Scientist: The target is a MarR family transcriptional regulator from Anaerococcus, with this sequence: MNKKNKDNILAEIVKKTKLHFFRSVFKNYQASSLSLGDSMTLEVIEYLESPSINDLVKFLYMSQPNVSYRINILQKKGYITKIKSMEDARITHIVLTDKYFSYKRKKNELTARVLRNVEDKLDKEEREYLYDNLDLVNRELEKELREFLK

The starting design is a 64-residue minibinder: NEEEKEYFKYEKSFVKEAIDTAIDYYENTDEEIVDILEELEEQVANAKTIAELNRVLAQLFFAV

The predicted pose of the binder on its target:
Amino acid sequence: MNKKNKDNILAEIVKKTKLHFFRSVFKNYQASSLSLGDSMTLEVIEYLESPSINDLVKFLYMSQPNVSYRINILQKKGYITKIKSMEDARITHIVLTDKYFSYKRKKNELTARVLRNVEDKLDKEEREYLYDNLDLVNRELEKELREFLK
Amino acid sequence: NEEEKEYFKYEKSFVKEAIDTAIDYYENTDEEIVDILEELEEQVANAKTIAELNRVLAQLFFAV
Repeated sequence: MNKKNKDNILAEIVKKTKLHFFRSVFKNYQASSLSLGDSMTLEVIEYLESPSINDLVKFLYMSQPNVSYRINILQKKGYITKIKSMEDARITHIVLTDKYFSYKRKKNELTARVLRNVEDKLDKEEREYLYDNLDLVNRELEKELREFLK
Repeated sequence: NEEEKEYFKYEKSFVKEAIDTAIDYYENTDEEIVDILEELEEQVANAKTIAELNRVLAQLFFAV
């Protein structure tokens, strides 16, 4: 196996995934009304799981007025709702709507198709090794993201 | 229409702020990245459509 291919395989996967994400957002703009900035913010909201405005300010490294304005745009477009914290009414949590999940399901078809096509080339034992190693890669990426957010 | 103009103005400001944050981060550590980011900043200033802003933002994410 070529060492260059091995050293770059994860980086190439990430690049192709980014390209597909950007292409999908551009292609769907007329239907979704979501810019790239909108779509990226929604991905962050999904990852953080009902974040506060302040959680978004920290993650996005953007000013609070900028984040607040984005949230109002997304709410007006119907992709999120705001819920006040029961513990502190000054804190607002951002919740994704059914409209977002319908939009997201249409976009997830690439990864399902790629996985199915790979599985069709593998036997059962090879598929189990694939799943285990993908899970390992995912856990290592999660560790790096958590360290970055500290 | 006025609503579309306000949205474009916001998106332009958003992309500019993202680039400015990246310039501040790399300013004293990586001159090649800063040169790329300054080109993107000029593209934001000249952008006239959401599509142009989308492309600049996508390029930012490949540069850093």

Where does it sit?

Colleague: Binder helix 1 runs along the target's Tyr61 to Lys77 stretch and reaches Ser35 and Asp38. Helix 3 covers a largely hydrophobic patch including the target's Leu19, Phe22, Phe26, Leu36 and Met40. All structures and outcomes here are model predictions, and experiments could show something different.

Scientist: How would you classify a step with serine in place of the binder's Glu3 and leucine in place of Ala58?

Colleague: As strongly affinity-reducing in the prediction, with no reliable pose. Glu3 loses its salt bridge to target Lys76, and leucine may crowd target Phe22, where the small alanine rests. Either swap could be responsible.

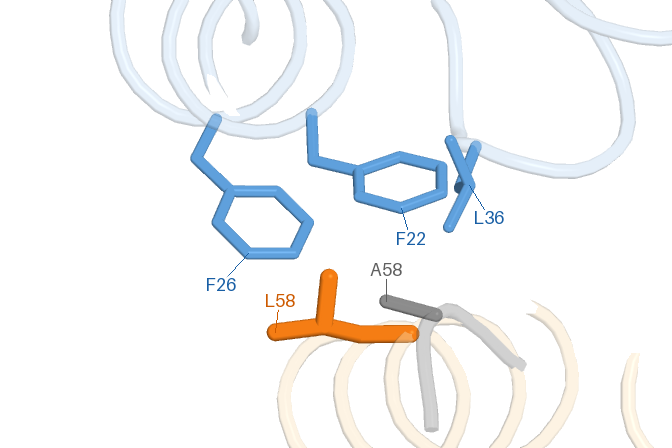
Leucine in place of Ala58 near target Phe22, Phe26 and Leu36, with the old side chain gray, the new one orange and target residues blue. Dashes in these pictures mark polar contacts in a single prediction; some don't hold up in repeat predictions, and the text doesn't count them.

Scientist: Do proline in place of Phe14 and arginine in place of Ile50 leave binding intact?

Colleague: No, they are predicted to impair it severely, and no convincing complex forms. In the starting design, Phe14 lies against target Met62 and Arg70, and Ile50 against target Tyr29. Proline can disrupt a helix and arginine puts charge at a hydrophobic contact, so both are suspects.

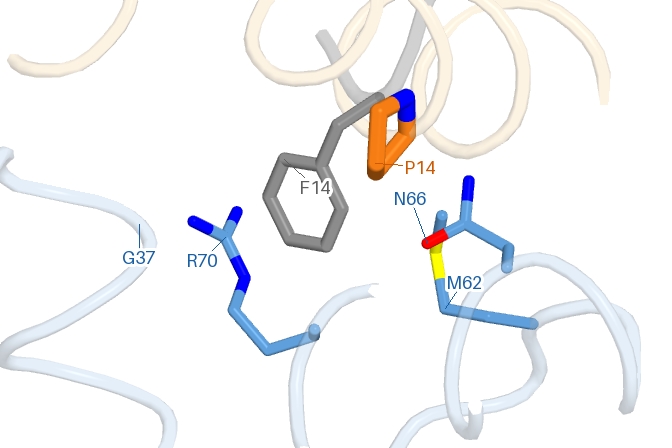
Proline in place of Phe14, overlaid on the earlier pose, near target Gly37, Met62, Asn66 and Arg70.

Scientist: Is alanine in place of Glu3, alone, an upgrade?

Colleague: No, it's a large predicted downgrade, again without a dependable pose. Alanine cannot pair with target Lys76. Serine also removes that charge, so the acid seems to matter in the starting design.

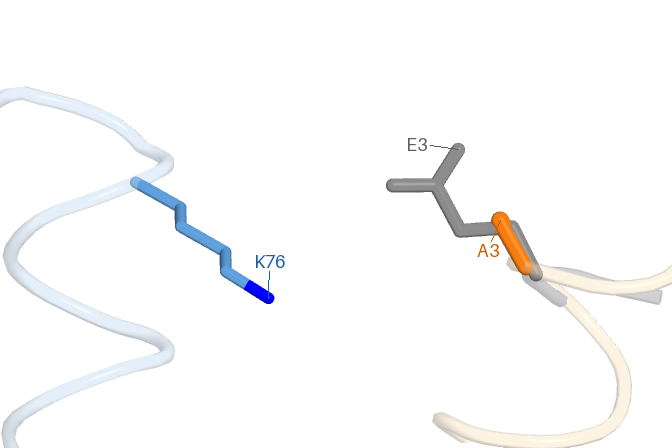
Alanine in place of Glu3 near target Lys76.

Scientist: Is binding gained or reduced with threonine in place of Tyr10 and isoleucine in place of Asn54?

Colleague: Sharply reduced, the model predicts, and the binder's position becomes uncertain. Tyr10 hydrogen-bonds to target Asn66 and also covers Tyr69, Arg70 and Ile73, while Asn54 hydrogen-bonds to the backbone of target Leu36. Threonine is much smaller than tyrosine, and isoleucine's side chain cannot hydrogen-bond, but their effects aren't separated here.

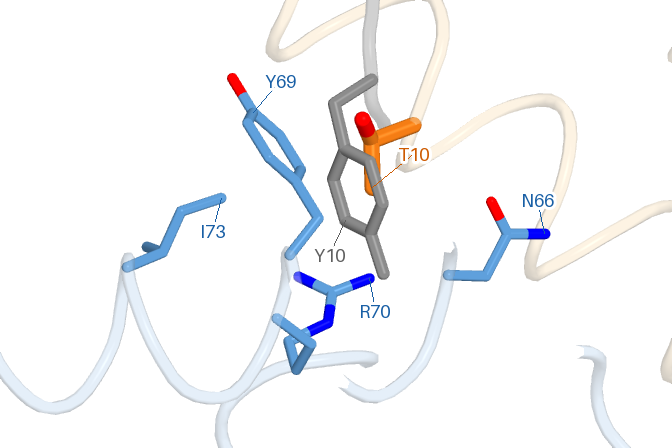
Threonine in place of Tyr10 near target Asn66, Tyr69, Arg70 and Ile73.

Scientist: Which class fits aspartate in place of Leu57?

Colleague: Affinity-reducing, as modelled. Leucine touches target Leu36 and Met40, whereas aspartate keeps only Leu36. A short, charged side chain probably suits this oily surface poorly. The starting design remains the best so far.

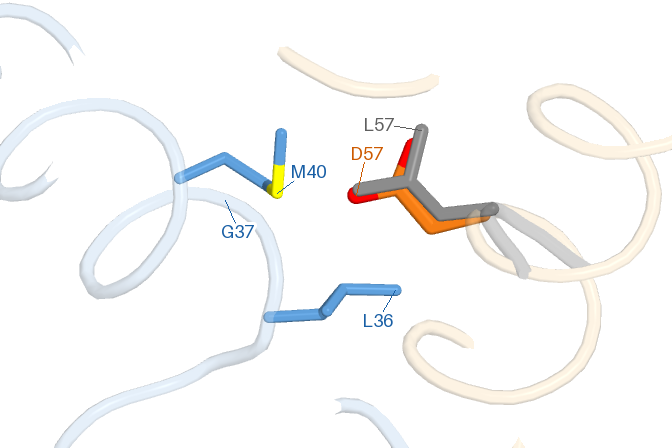
Aspartate in place of Leu57 near target Leu36, Gly37 and Met40.

Scientist: Does binding hold up with asparagine in place of Thr21 and aspartate in place of Asn54?

Colleague: Yes, and it is predicted to improve greatly. Asn21 keeps the contact with target Tyr61 and adds a hydrogen bond to its backbone. Asp54 retains the contact with target Phe26 and the bond to Leu36's backbone, and now touches Ser35. Binder Glu17 also gains a hydrogen bond to target Ser63. The credit can't be divided, and both swaps are carried forward.

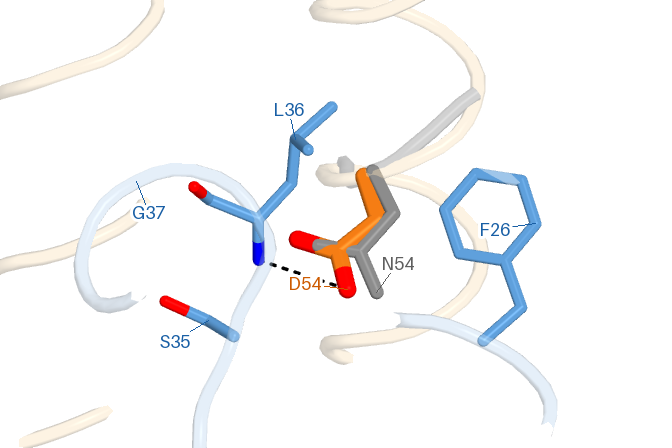
Aspartate in place of Asn54 near target Phe26, Ser35, Leu36 and Gly37.

Scientist: Is lysine in place of Leu57 an upgrade over the best design so far?

Colleague: No, it's a steep predicted downgrade, with no trustworthy pose. Leucine sits against target Leu36. Since charges of both signs fare badly here, the position seems to need a nonpolar side chain.

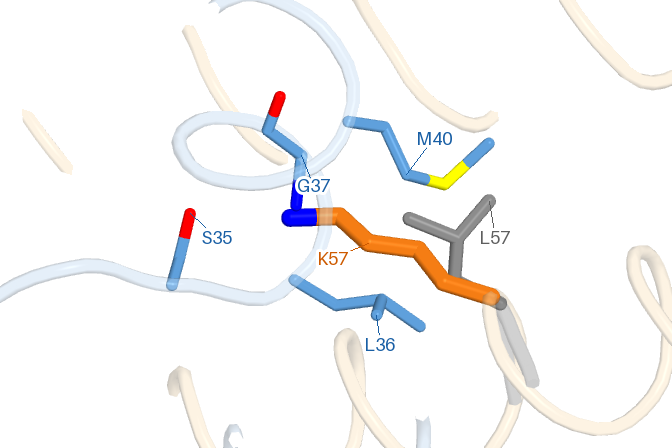
Lysine in place of Leu57 near target Ser35, Leu36, Gly37 and Met40.

Scientist: Does tryptophan in place of Phe14 gain or lose binding?

Colleague: Neither; predicted binding is about the same. Both rings contact target Gly37, Met62, Asn66 and Arg70, so the larger one apparently fits without adding much. Phenylalanine stays.

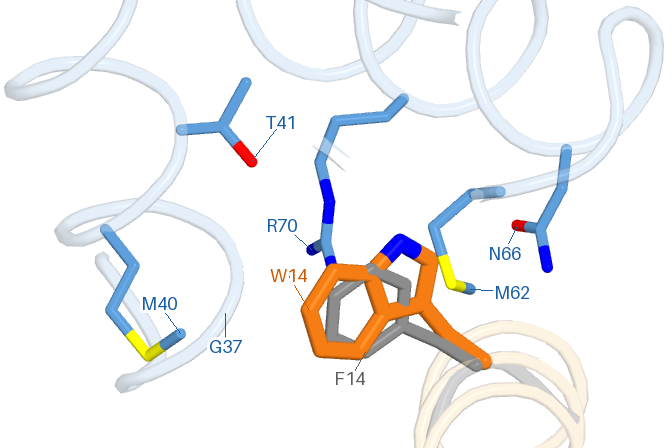
Tryptophan in place of Phe14 near target Gly37, Met62, Asn66 and Arg70.

Scientist: How do you classify arginine in place of Tyr7?

Colleague: It's predicted to be affinity-reducing. Tyrosine hydrogen-bonds to target Ser35, Asp38 and Lys77 and rests against Ile73 and Lys77. Arginine makes a salt bridge to Asp38 and bonds to target Tyr29 and the Ser33 backbone, but it gives up that packing and the Ser35 bonds, and brings positive charge near Lys77. Those costs seem to outweigh the new partners.

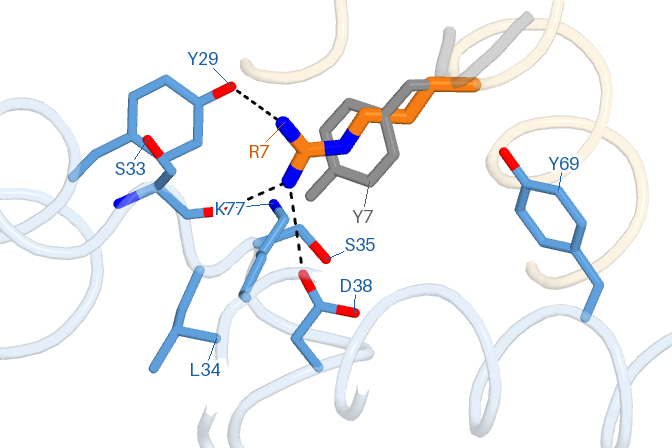
Arginine in place of Tyr7 near target Tyr29, Ser33, Ser35, Asp38 and Lys77.

Scientist: Does threonine in place of Tyr10, by itself, leave binding intact?

Colleague: No, it badly impairs predicted binding. Threonine still reaches target Tyr69, Arg70 and Ile73, but loses both the packing and the hydrogen bonds with Asn66. That could reflect the missing ring, the missing bonds or threonine's weaker preference for helices.

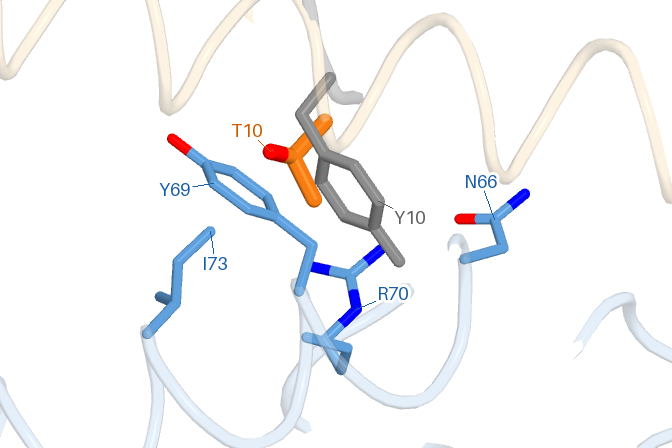
Threonine in place of Tyr10 beside target Asn66, Tyr69, Arg70 and Ile73.

Scientist: Would glutamine in place of Glu17 be an upgrade?

Colleague: No, it's a downgrade in the model. Glutamate hydrogen-bonds to target Ser63, including its backbone, and to Asn66. Glutamine keeps only the contact with target Met62. The two are similar in size, so this spot probably prefers a carboxylate, with both oxygens able to accept hydrogen bonds.

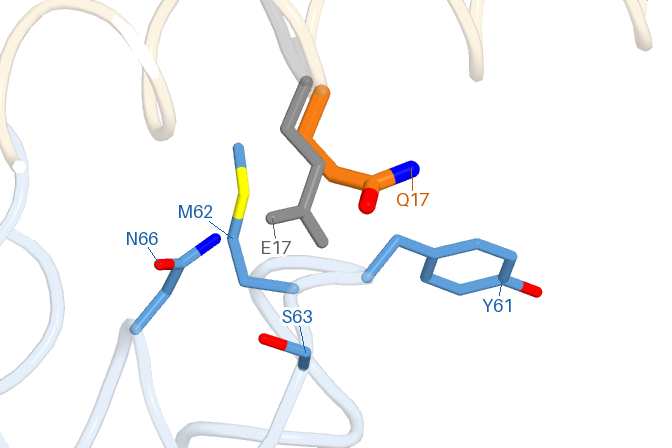
Glutamine in place of Glu17 near target Met62, Ser63 and Asn66.

Scientist: Is binding gained or reduced with phenylalanine in place of Tyr10?

Colleague: Gained, according to the prediction. The hydrogen bonds to target Asn66 disappear, yet the ring still lies against Asn66, Tyr69, Arg70 and Ile73. Set beside threonine, this suggests that the ring is what counts, and the hydroxyl may cost more to strip of water than its bonds repay. Phe10 joins the best design so far.

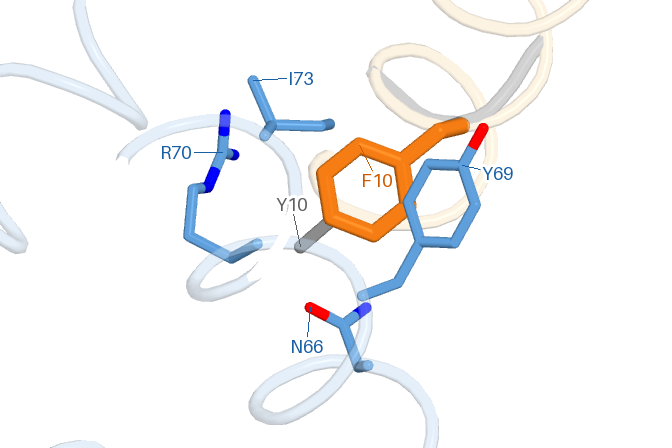
Phenylalanine in place of Tyr10 near target Asn66, Tyr69, Arg70 and Ile73.

Scientist: How would you classify leucine in place of both Phe61 and Phe62 on the binder?

Colleague: As affinity-enhancing, by prediction. Leu61 still touches target Phe22 and Met40 and keeps a backbone hydrogen bond to target Lys18. Leu62 still meets target Lys18, Leu19 and Phe22. The partners are unchanged, so they don't explain the gain, though smaller side chains might settle more easily. Both leucines are kept.

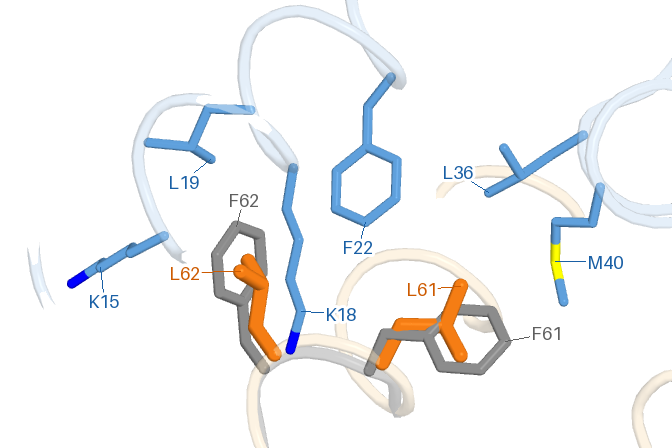
Leucine in place of binder Phe61 and Phe62 near target Lys18, Leu19, Phe22 and Met40.

Scientist: Is binding preserved with alanine in place of both Phe10 and Leu57?

Colleague: No, predicted binding falls a long way. Ala10 retains only target Tyr69, while Ala57 loses target Met40 and hardly reaches Leu36. A new hydrogen bond from binder Ser13 to target Asn66 doesn't compensate. Both helices lose hydrophobic surface, and I can't say which loss matters more.

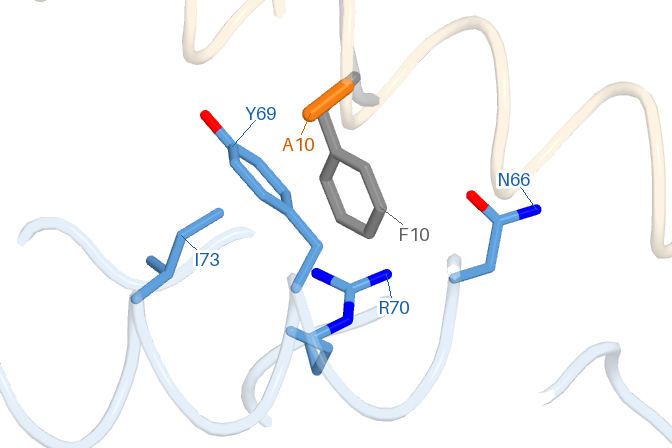
Alanine in place of Phe10 near target Asn66, Tyr69, Arg70 and Ile73.

Scientist: Is a step with isoleucine in place of the binder's Ala18 and leucine in place of Asp54 an upgrade?

Colleague: No, it's a major predicted downgrade, and no pose is credible. Ala18 only grazes target Met62, and isoleucine adds bulk there. Leucine's side chain cannot replace Asp54's hydrogen bond to the target backbone. This pairing alone doesn't tell us which does the damage.

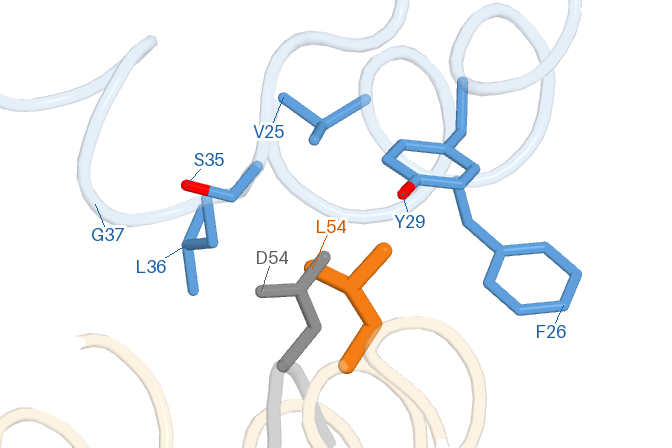
Leucine in place of Asp54 near target Phe26, Tyr29, Ser35 and Leu36.

Scientist: With only leucine in place of Asp54, is binding gained or reduced?

Colleague: Greatly reduced in the prediction, again with no settled pose. This swap is enough by itself, so the effect of Ile18 remains unknown. Despite the hydrophobic target residues Phe26 and Leu36 nearby, position 54 seems to need a polar group for Leu36's backbone. That fits asparagine and aspartate holding the pose, and the isoleucine variant losing it.

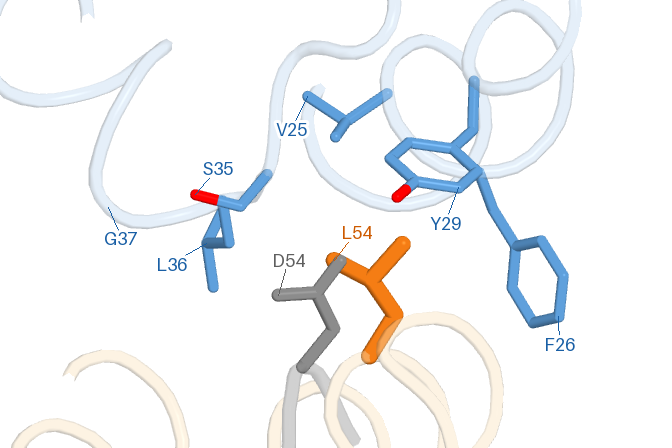
Leucine in place of Asp54 beside target Phe26, Ser35, Leu36 and Gly37.

Scientist: Which class fits glutamine in place of Tyr7 with phenylalanine in place of the binder's Leu62?

Colleague: Affinity-reducing, the model says. Gln7 still hydrogen-bonds to target Asp38 and Lys77 and touches Ile73, but loses the Ser35 bonds and some packing. Phe62 meets the same target residues as leucine. Binder Phe14 and Ile50 also lose contacts. The Ser35 loss echoes arginine at position 7, although either swap could contribute.

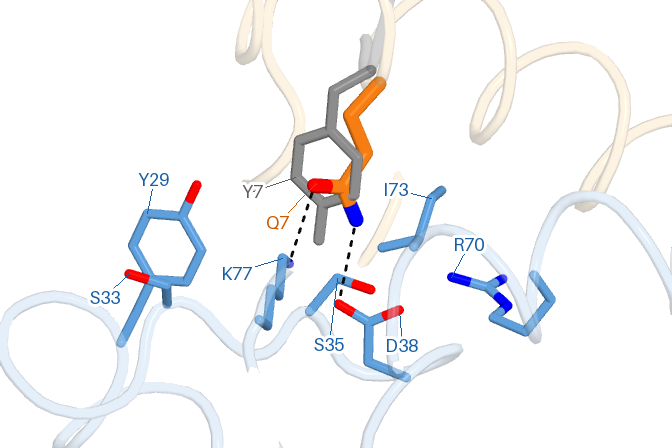
Glutamine in place of Tyr7 near target Ser35, Asp38, Ile73 and Lys77.

Scientist: Which design comes out best overall?

Colleague: The one carrying Phe10, Asn21, Asp54, Leu61 and Leu62. It is predicted to bind far better than the start, with a confidently modelled interface: NEEEKEYFKFEKSFVKEAIDNAIDYYENTDEEIVDILEELEEQVANAKTIAELDRVLAQLLLAV

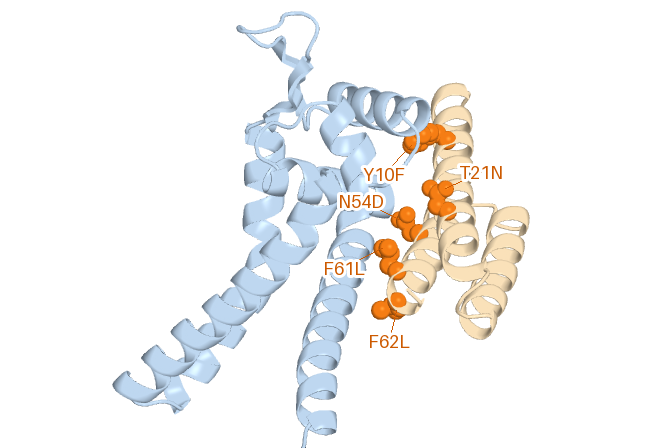
The final complex, with the target pale blue, the binder pale orange and side chains that differ from the start as orange spheres.

Scientist: So what does this target want from a binder?

Colleague: On helix 1, the predictions favor aromatic rings at positions 7, 10 and 14: tyrosine to bond with target Ser35, Asp38 and Lys77, phenylalanine against target Tyr69 and Ile73, and phenylalanine or tryptophan by target Met62. They also favor Glu17 facing target Ser63 and Asn66. Glu11 pairs with target Arg70 but is never varied.

On helix 3, they favor leucines at 57, 61 and 62 over the hydrophobic patch, and a small polar residue at 54 for the target's Leu36 backbone. The largest single step up pairs Asp54 with Asn21, which bonds to the backbone of target Tyr61.

They disfavor charge at 57, a hydrophobic side chain at 54, a small one at 10, arginine at 7 and glutamine at 17. Removing the acid at 3 also costs the starting design heavily, although its salt bridge is not among the final design's contacts.